The target is oxygen-insensitive NAD(P)H nitroreductase from Pseudomonadota.

Target sequence: MQLSIQDALQRRHASKAFDASRKLPDDVVQKILDVLRWMPSSTNIQPWHFIVASTDEGKARIAKGAAGPYGYNEPKILDASHVVLFCSRTSVDEQHLQKVLAAEEQAGRFKDYPQAREAAHNTRVSYHGFHKFERKDVPHWLEKQIYLNMGGALLSAGLLDIDAVPMEGVNQEVLNEEFDLNAQDLVAVAAVAFGYHSEEDFNAKLPKGRLAAEDIFTFV

Starting minibinder: SIQDEIYRRLVEYIERFFNFVIRNLDLSEEARDELRDFLDSFEEKLRSAKREGKFASEENYEYYLYLFLRDFNKILNKYDPGFIGLFISFQ

The predicted pose of the binder on its target:
């Protein structure tokens, strides 16, 4: 079922407990995967990689990052239908830039204006260079793209009337090691659990608080 | 040597991009002249950098390429504003 955006905004919440007996339908899972793939990013840089866990074994691997001070996230990871570990590239290299450019070409983006291909590539090189050599913030710039994607994924889950929780509180070093991410020029950023909340989910029953509109909007 | 290889890659890239721009944009004679003057000046900078041993790694390649694109695009944007934005903000 799909909800209106207003209903999704009112109903979605950071789920604190999942019903382990309920799994997402395969078509819903595919919709979430499509959302992750189609999110926008700065210069279309797409610096993400997703580790998708649906089995008890896969979720247990992600749950290794929810030990010690992160233990409050362990039940959510183990009980959810699916957990996605959001990973970011540590750097941008020519191979990645060429993959993006090739995907844009295959989609037909340059068919009617072939000159656009070289211009798009050079612009992306220039933006990356600005972040690398002037801002010196490439890891932060790439992580912003991961969180832009995650925001889209959380809203989409709300529109699909399923439950989700973002989890910044995971041990990134443990997850980097578990999935050999650094060897792939990747780092763990955060996880999102998707599923259906249980009766123990106190957040499902609490109103969400937000700052007053006059505190956050300036109309010009 | 690595100096020669990086130098060659830089010169090839910037000349190819310059020729692409000249062939594909309807630029004034003034714009073409300024871009050519910049290209010539930048190629002298690359020759100097090579003599000074500045091309030691792939990061040096990336840095000099960035410098070229930054300054070339400043000139281009003066004469054809929004050209870069057309291709980057399209998605």
């Amino acid at each position: 079922m799909q909800l209106s955006i207003q209903d999704a905004l009112q109903r979605r919440h950071a789920s604190k407990a999942f019903d382990a007996s309920r799994k997402l339908p395969d078509d819903v899972v595919q919709k979430i995967l499509d959302v992750l793939r189609w999110m926008p990013s700065s210069t279309n840089i797409q610096p993400w990689h997703f580790i998708v866990a649906s089995t008890d074994e896969g979720k247990a691997r992600i749950a290794k990052g929810a030990a010690g001070p992160y233990g409050y996230n362990e039940p959510k990871i183990l009980d959810a239908s699916h957990v996605v570990l959001f990973c970011s590239r540590t750097s941008v290299d020519e191979q990645h830039l060429q993959k993006v450019l090739a995907a844009e070409e295959q989609a037909g983006r340059f068919k009617d204006y072939p000159q656009a291909r070289e211009a798009a590539h050079n612009t992306r090189v220039s933006y990356h260079g600005f972040h690398k050599f002037e801002r010196k913030d490439v890891p932060h710039w790439l992580e912003k793209q991961i969180y832009l994607n995650m925001g889209g994924a959380l809203l989409s889950a709300g529109l699909l009337d399923i439950d989700a929780v973002p989890m910044e509180g995971v041990n990134q070093e443990v997850l980097n090691e578990e999935f050999d991410l650094n060897a792939q020029d990747l780092v763990a950023v955060a996880a999102v659990a998707f599923g259906y909340h249980s009766e123990e989910d106190f957040n499902a029953k609490l109103p969400k608080g937000r700052l007053a509109a006059e505190d956050i909007f300036t109309f010009v | 040597s690595i100096q020669d290889e990086i130098y060659r890659r830089l010169v090839e890239y910037i000349e190819r991009f310059f020729n692409f721009v000249i062939r594909n944009l309807d630029l004034s004679e003034e714009a073409r002249d300024e871009l050519r003057d910049f290209l010539d000046s930048f190629e002298e900078k690359l020759r100097s950098a090579k003599r000074e041993g500045k091309f030691a790694s792939e990061e040096n390649y990336e840095y000099y390429l960035y410098l070229f694109l930054r300054d070339f695009n400043k000139i281009l944007n003066k004469y054809d504003p929004g050209f870069i934005g057309l291709f980057i903000s399209f998605q």

All structures here were modelled, and whether a swap strengthened, weakened or maintained binding was decided by calculation, not by experiment.

## Step 1

E59D+I88V was predicted to be tolerated, leaving affinity about level. In binder helix 3, Glu59 had rested against target Lys132 and Phe133, whereas Asp59 formed a salt bridge with Lys132. In the binder's C-terminal loop, the smaller Val88 kept target Thr123 and exchanged Tyr127 for Thr43 and Ala120. These trades may have evened out, and the starting design remained the parent sequence.

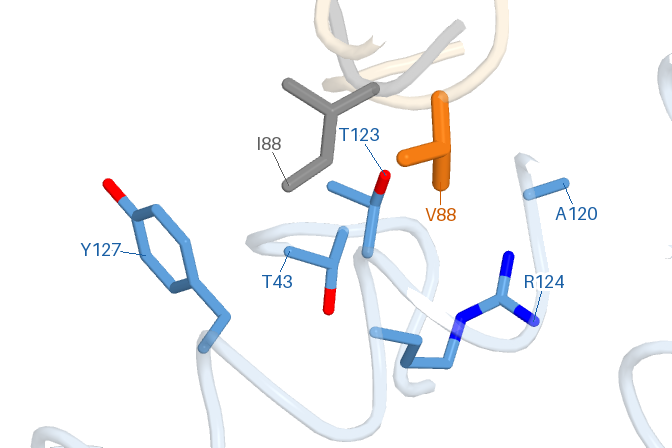
I88V near target Thr43, Ala120, Thr123 and Tyr127, with the old side chain gray, the new one orange and target residues blue. Each close-up shows one of several predicted models, with close polar atoms joined by dashes; the text follows the consensus of the predictions, so the two can differ.

## Step 2

With F17W+L65R+N73H, predicted affinity rose. In binder helix 1, the larger Trp17 kept the phenylalanine's contacts with target Glu118 and Asn122 and also reached Ala119. In helix 3, Arg65 packed on target Val125 as leucine had, while its charged tip paired with Glu94. His73, like the asparagine before it, only grazed the target. The broader ring and the salt bridge were both plausible contributors, and all three swaps were carried forward.

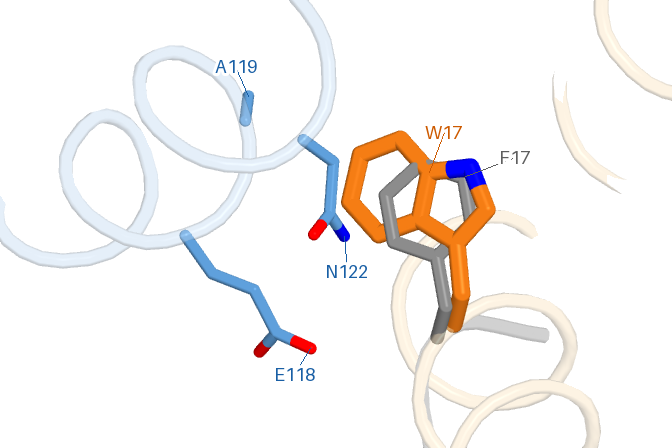
F17W beside target Glu118, Ala119 and Asn122.

## Step 3

F20L+Y63F was expected to enhance affinity greatly. In binder helix 1, Phe20 had lain against target Gln115, and Leu20 sat against Glu118 instead. Residue 63 packed on target Phe133 with or without its hydroxyl. Elsewhere, binder Tyr13 and Leu69 gained packing on target Asn122, and binder Asn24 reached target Pro114. The helices may have seated better, though the contacts hardly explained so large a gain. This became the parent sequence.

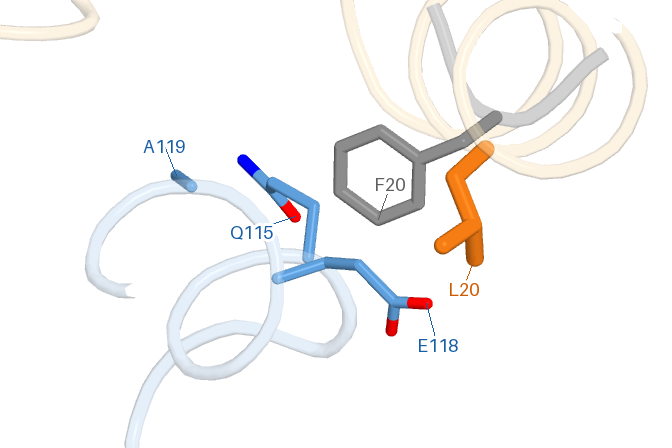
F20L with target Gln115, Glu118 and Ala119.

## Step 4

N24S+Y66R+F87Y was predicted to be severely damaging. Binder Asn24 had touched target Pro114 and Gln115, and Phe87, in helix 4, had covered target Ala116 and Ala119. Binder Tyr66 had spread across target Ser126, Gly129, Phe130 and Phe133 and hydrogen-bonded to Glu134. The variant could not be placed reliably on the target, so its contacts were unknown. Disturbing several patches at once may have been too much, and it was dropped.

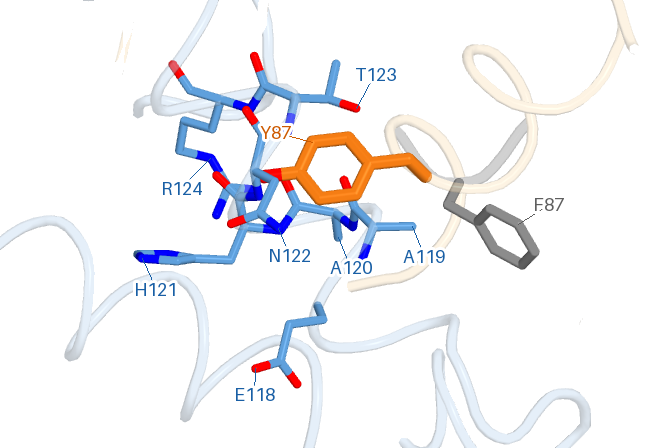
F87Y near target Ala119, Ala120 and Thr123, with the variant superimposed on the earlier design's pose.

## Step 5

The calculation favored L86K+F90N. In binder helix 4, Leu86 had made no consistent contact, but Lys86 lay against target Tyr113 and hydrogen-bonded to it. Binder Phe90 had packed on target Pro40, Ser41, Ser42 and Leu148. Asn90 covered less surface but hydrogen-bonded to the backbone of target Thr43, while its own backbone paired with that of Ser41. A small polar residue probably suited this loop's exposed backbone. Both swaps joined the parent sequence.

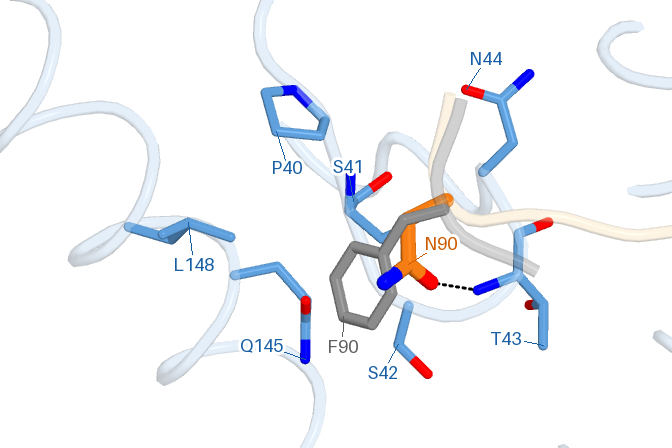
F90N beside the target loop from Pro40 to Asn44.

## Step 6

Predicted affinity fell with Y13L+I88R+Q91D. Binder Leu13 lacked the tyrosine's hydrogen bond and packing with target Asn122. Binder Ile88 had nestled among target Thr43, Ala120, Thr123 and Arg124, and Arg88 kept only Thr123 of these, adding a hydrogen bond to Tyr127. Binder Asp91 lost the glutamine's packing on target Asn44 and Arg109 and its hydrogen bond to Glu104. The tail's backbone bonds to target Ser41 and Asn44 also vanished, suggesting it had been dislodged. The parent sequence stood.

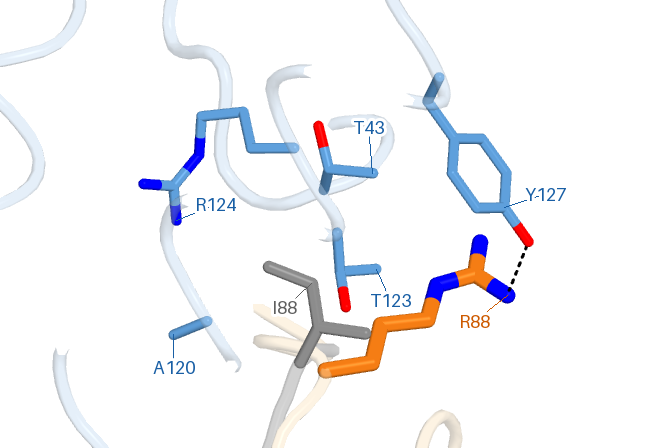
I88R among target Thr43, Ala120, Thr123, Arg124 and Tyr127.

## Step 7

W17F+N90F, which restored two original residues, had a strongly negative predicted effect and was discarded. Binder Phe17 no longer reached target Ala119. Binder Phe90 packed on target Pro40, Ser41 and Ser42 but lacked the hydrogen bonds of Asn90. This supported the value of Trp17 and Asn90 together, without showing which mattered more.

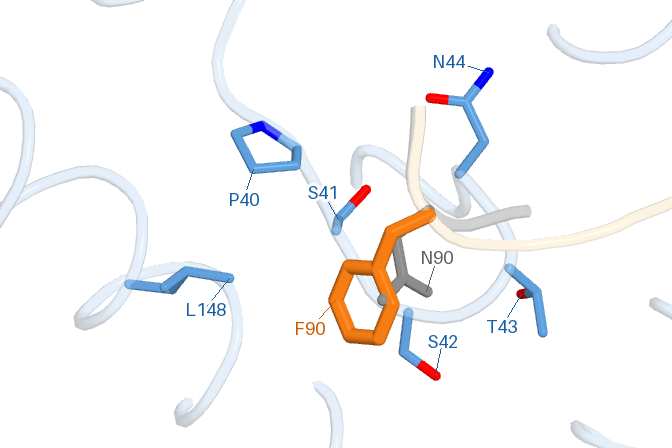
N90F against target Pro40, Ser41, Ser42 and Thr43.

## Step 8

Y66M+L69F was expected to reduce affinity sharply. In binder helix 3, Met66 still touched target Gly129, Phe133 and Glu134, but lost Ser126, Phe130 and the hydrogen bond to Glu134. The bulkier Phe69 met target Thr123 and Ser126, where leucine had met Asn122 and Val125. Binder Tyr13 also lost its hydrogen bond to target Asn122, so the disruption seemed to spread to helix 1. Neither swap was kept.

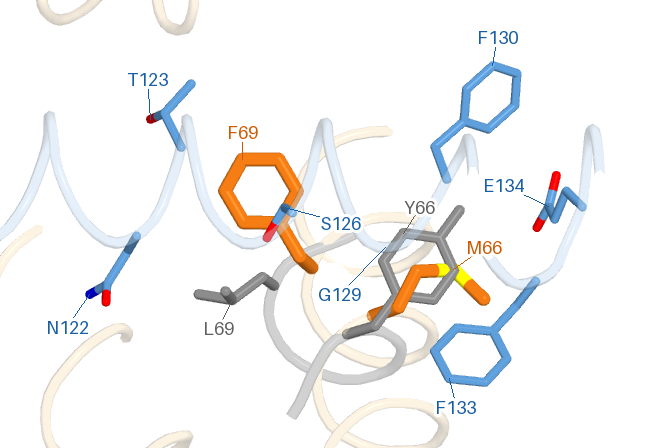
Y66M+L69F along the target stretch from Asn122 to Glu134.

## Step 9

W17L+Q91D was heavily disfavored by the calculation. Binder Leu17 barely reached the target surface around Glu118 and Asn122 that tryptophan had covered, and other helix 1 contacts slipped. Binder Asp91 formed a salt bridge with target Arg109 but gave up Asn44 and the hydrogen bond to Glu104. The new charge pair apparently could not offset these losses, and the parent sequence was retained.

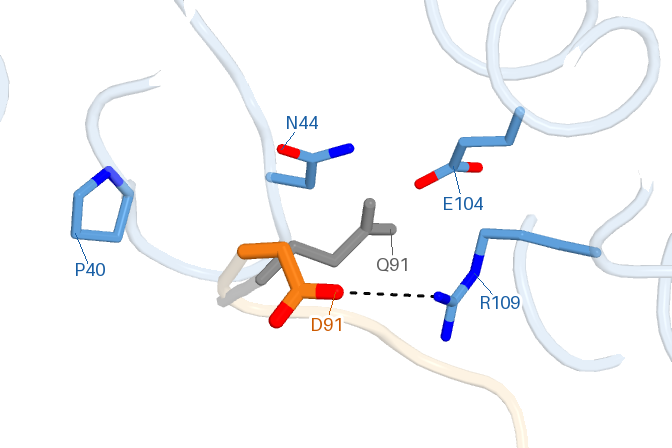
Q91D with target Asn44, Glu104 and Arg109.

## Step 10

The predicted effect of I88W+Q91R was negative. Binder Trp88 lay against target Thr123 and Tyr127, away from Thr43, Ala120 and Arg124, and binder Arg91 merely brushed target Pro40. As in step 6, the tail lost its backbone bonds to target Ser41 and Asn44. A large residue at 88 may have crowded it out, although position 91 changed both times too. The variant was set aside.

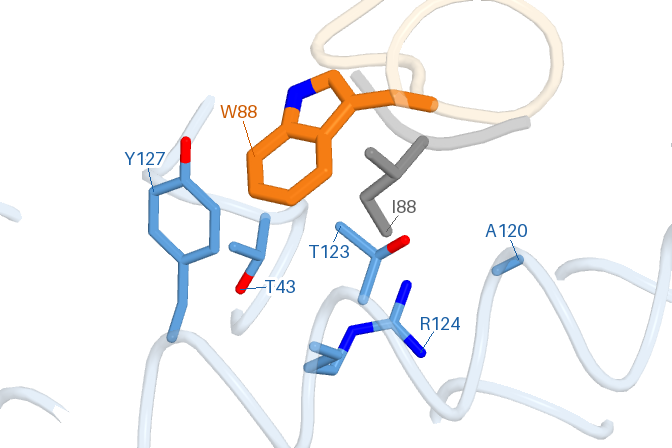
I88W near target Thr43, Ala120, Thr123 and Tyr127.

## Step 11

Y66F+F83L+K86R lowered predicted affinity and was not adopted. Binder Phe66 kept the tyrosine's packing but, lacking a hydroxyl, could not hydrogen-bond to target Glu134. In binder helix 4, Leu83 lost target Ala119, and Arg86 failed to hold target Tyr113 despite having lysine's charge. Neighboring Phe87 also shed contacts, so a loosened helix 4 could have mattered as much as the hydroxyl.

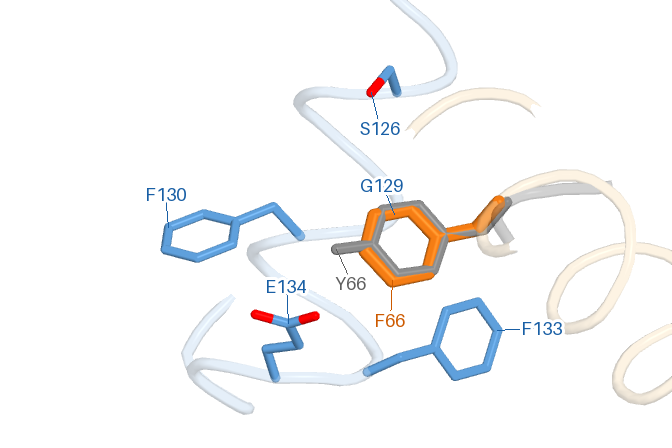
Y66F over target Ser126, Gly129, Phe130, Phe133 and Glu134.

## Step 12

R16Y+F87R was predicted to be damaging. In binder helix 1, Tyr16 still packed on target Glu118 but could not replace the arginine's salt bridge. Binder Phe87 had spanned target Tyr113, Gln115, Ala116 and Ala119, whereas Arg87 touched only Ala119, and binder Lys86 let go of Tyr113. A charged side chain probably matched this largely nonpolar patch poorly. The parent sequence was unchanged.

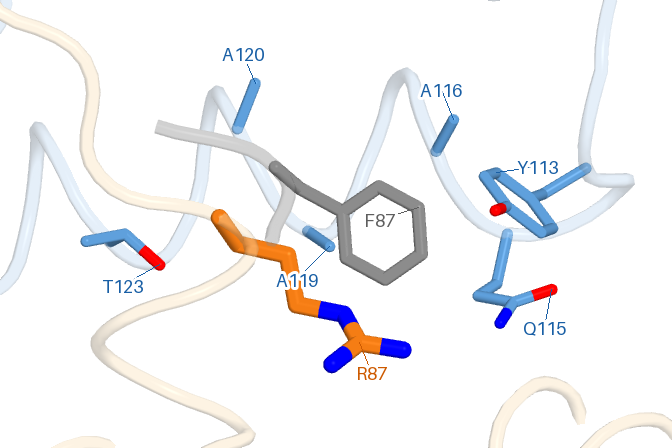
F87R facing target Tyr113, Gln115, Ala116 and Ala119.

## Step 13

The calculation disfavored E62A+Q91L, so it went no further. In binder helix 3, Ala62 kept target Phe133 but lost the salt bridge to Lys132, which binder Glu59 took over. Binder Leu91 packed on target Asn44 and Arg109 like glutamine, without the hydrogen bond to Glu104. Since packing survived at both sites, the polar groups were the likely loss.

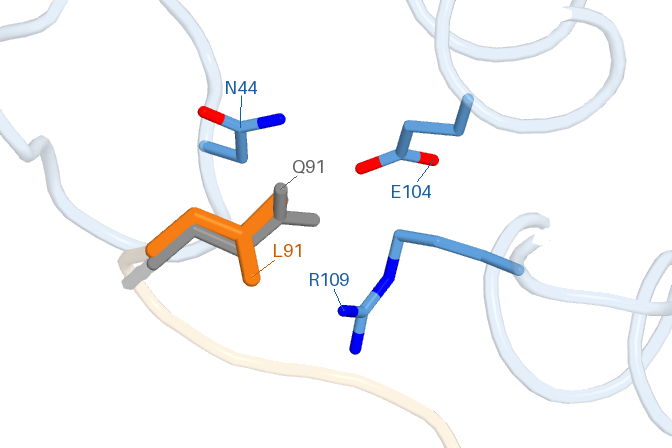
Q91L among target Asn44, Glu104 and Arg109.

## Step 14

Predicted affinity dropped with N24D+F87Y, and the parent sequence stayed. Binder Asp24 lost target Pro114 and scarcely met Gln115. Binder Tyr87 kept target Ala116 and Ala119 but not Tyr113 or Gln115, and binder Lys86 lost its hydrogen bond to Tyr113. Even an added hydroxyl may have shifted the ring, though the new charge at 24 could also have been responsible.

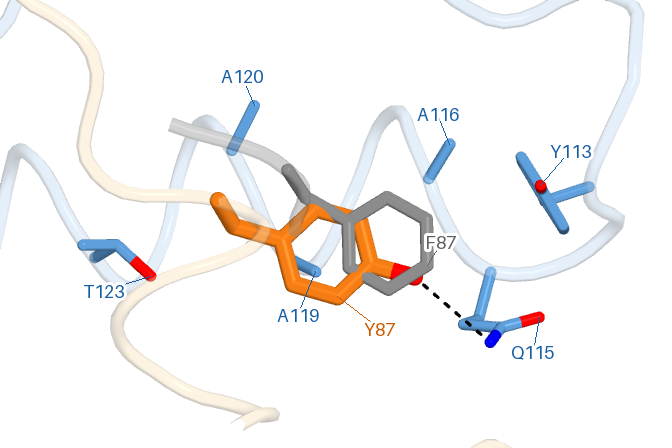
F87Y beside target Tyr113, Gln115, Ala116 and Ala119.

## Step 15

F63Y+R70Q was expected to reduce affinity and was not kept. Binder Tyr63 packed on target Phe133 just as phenylalanine had. Binder Gln70 replaced the arginine's salt bridge to target Glu134 with a neutral hydrogen bond, plausibly a weaker link. The binder's tail also lost contacts at Ile88 and Asn90, which the local changes did not explain.

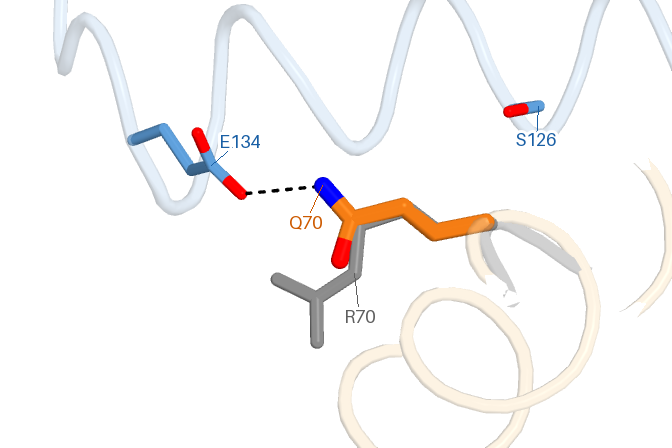
R70Q with target Ser126 and Glu134.

## What the target wants

The best design came from step 5 and carried F17W+F20L+Y63F+L65R+N73H+L86K+F90N. Its modelled interface was confident, and its predicted affinity was far above that of the start.

Final sequence: SIQDEIYRRLVEYIERWFNLVIRNLDLSEEARDELRDFLDSFEEKLRSAKREGKFASEENYEFYRYLFLRDFHKILNKYDPGFIGKFISNQ

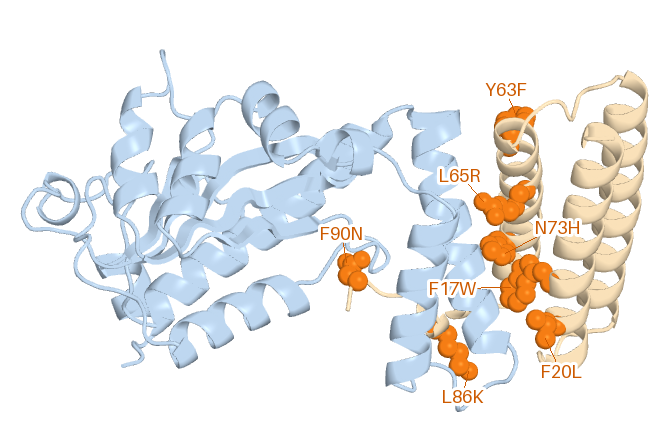
The final complex, with the target pale blue, the binder pale orange and side chains that differ from the start as orange spheres.

Because swaps always came in groups, single-position preferences remained inferences. The predictions favored broad rings on the target's helical surface: binder Trp17 over Glu118, Ala119 and Asn122, Tyr66 over Gly129 and Phe130, and Phe87 over Ala116 and Ala119. Leucines at binder positions 20 and 69 and phenylalanine at 63 completed the packing.

They also favored complementary charges, with binder Arg16, Glu62, Arg65 and Arg70 facing target Glu118, Lys132, Glu94 and Glu134 respectively. Hydrogen bonds from binder Tyr13, Tyr66 and Lys86 served target Asn122, Glu134 and Tyr113. The binder's tail fared best with a compact branched residue at 88, Asn90 against the target's Ser41–Thr43 backbone, and Gln91 reaching target Glu104.

The calculation disfavored variants that shrank binder residue 17, enlarged 69 or 88, gave up salt-bridging charges, or replaced Asn24, Tyr66, Phe87 or Gln91, even with close relatives.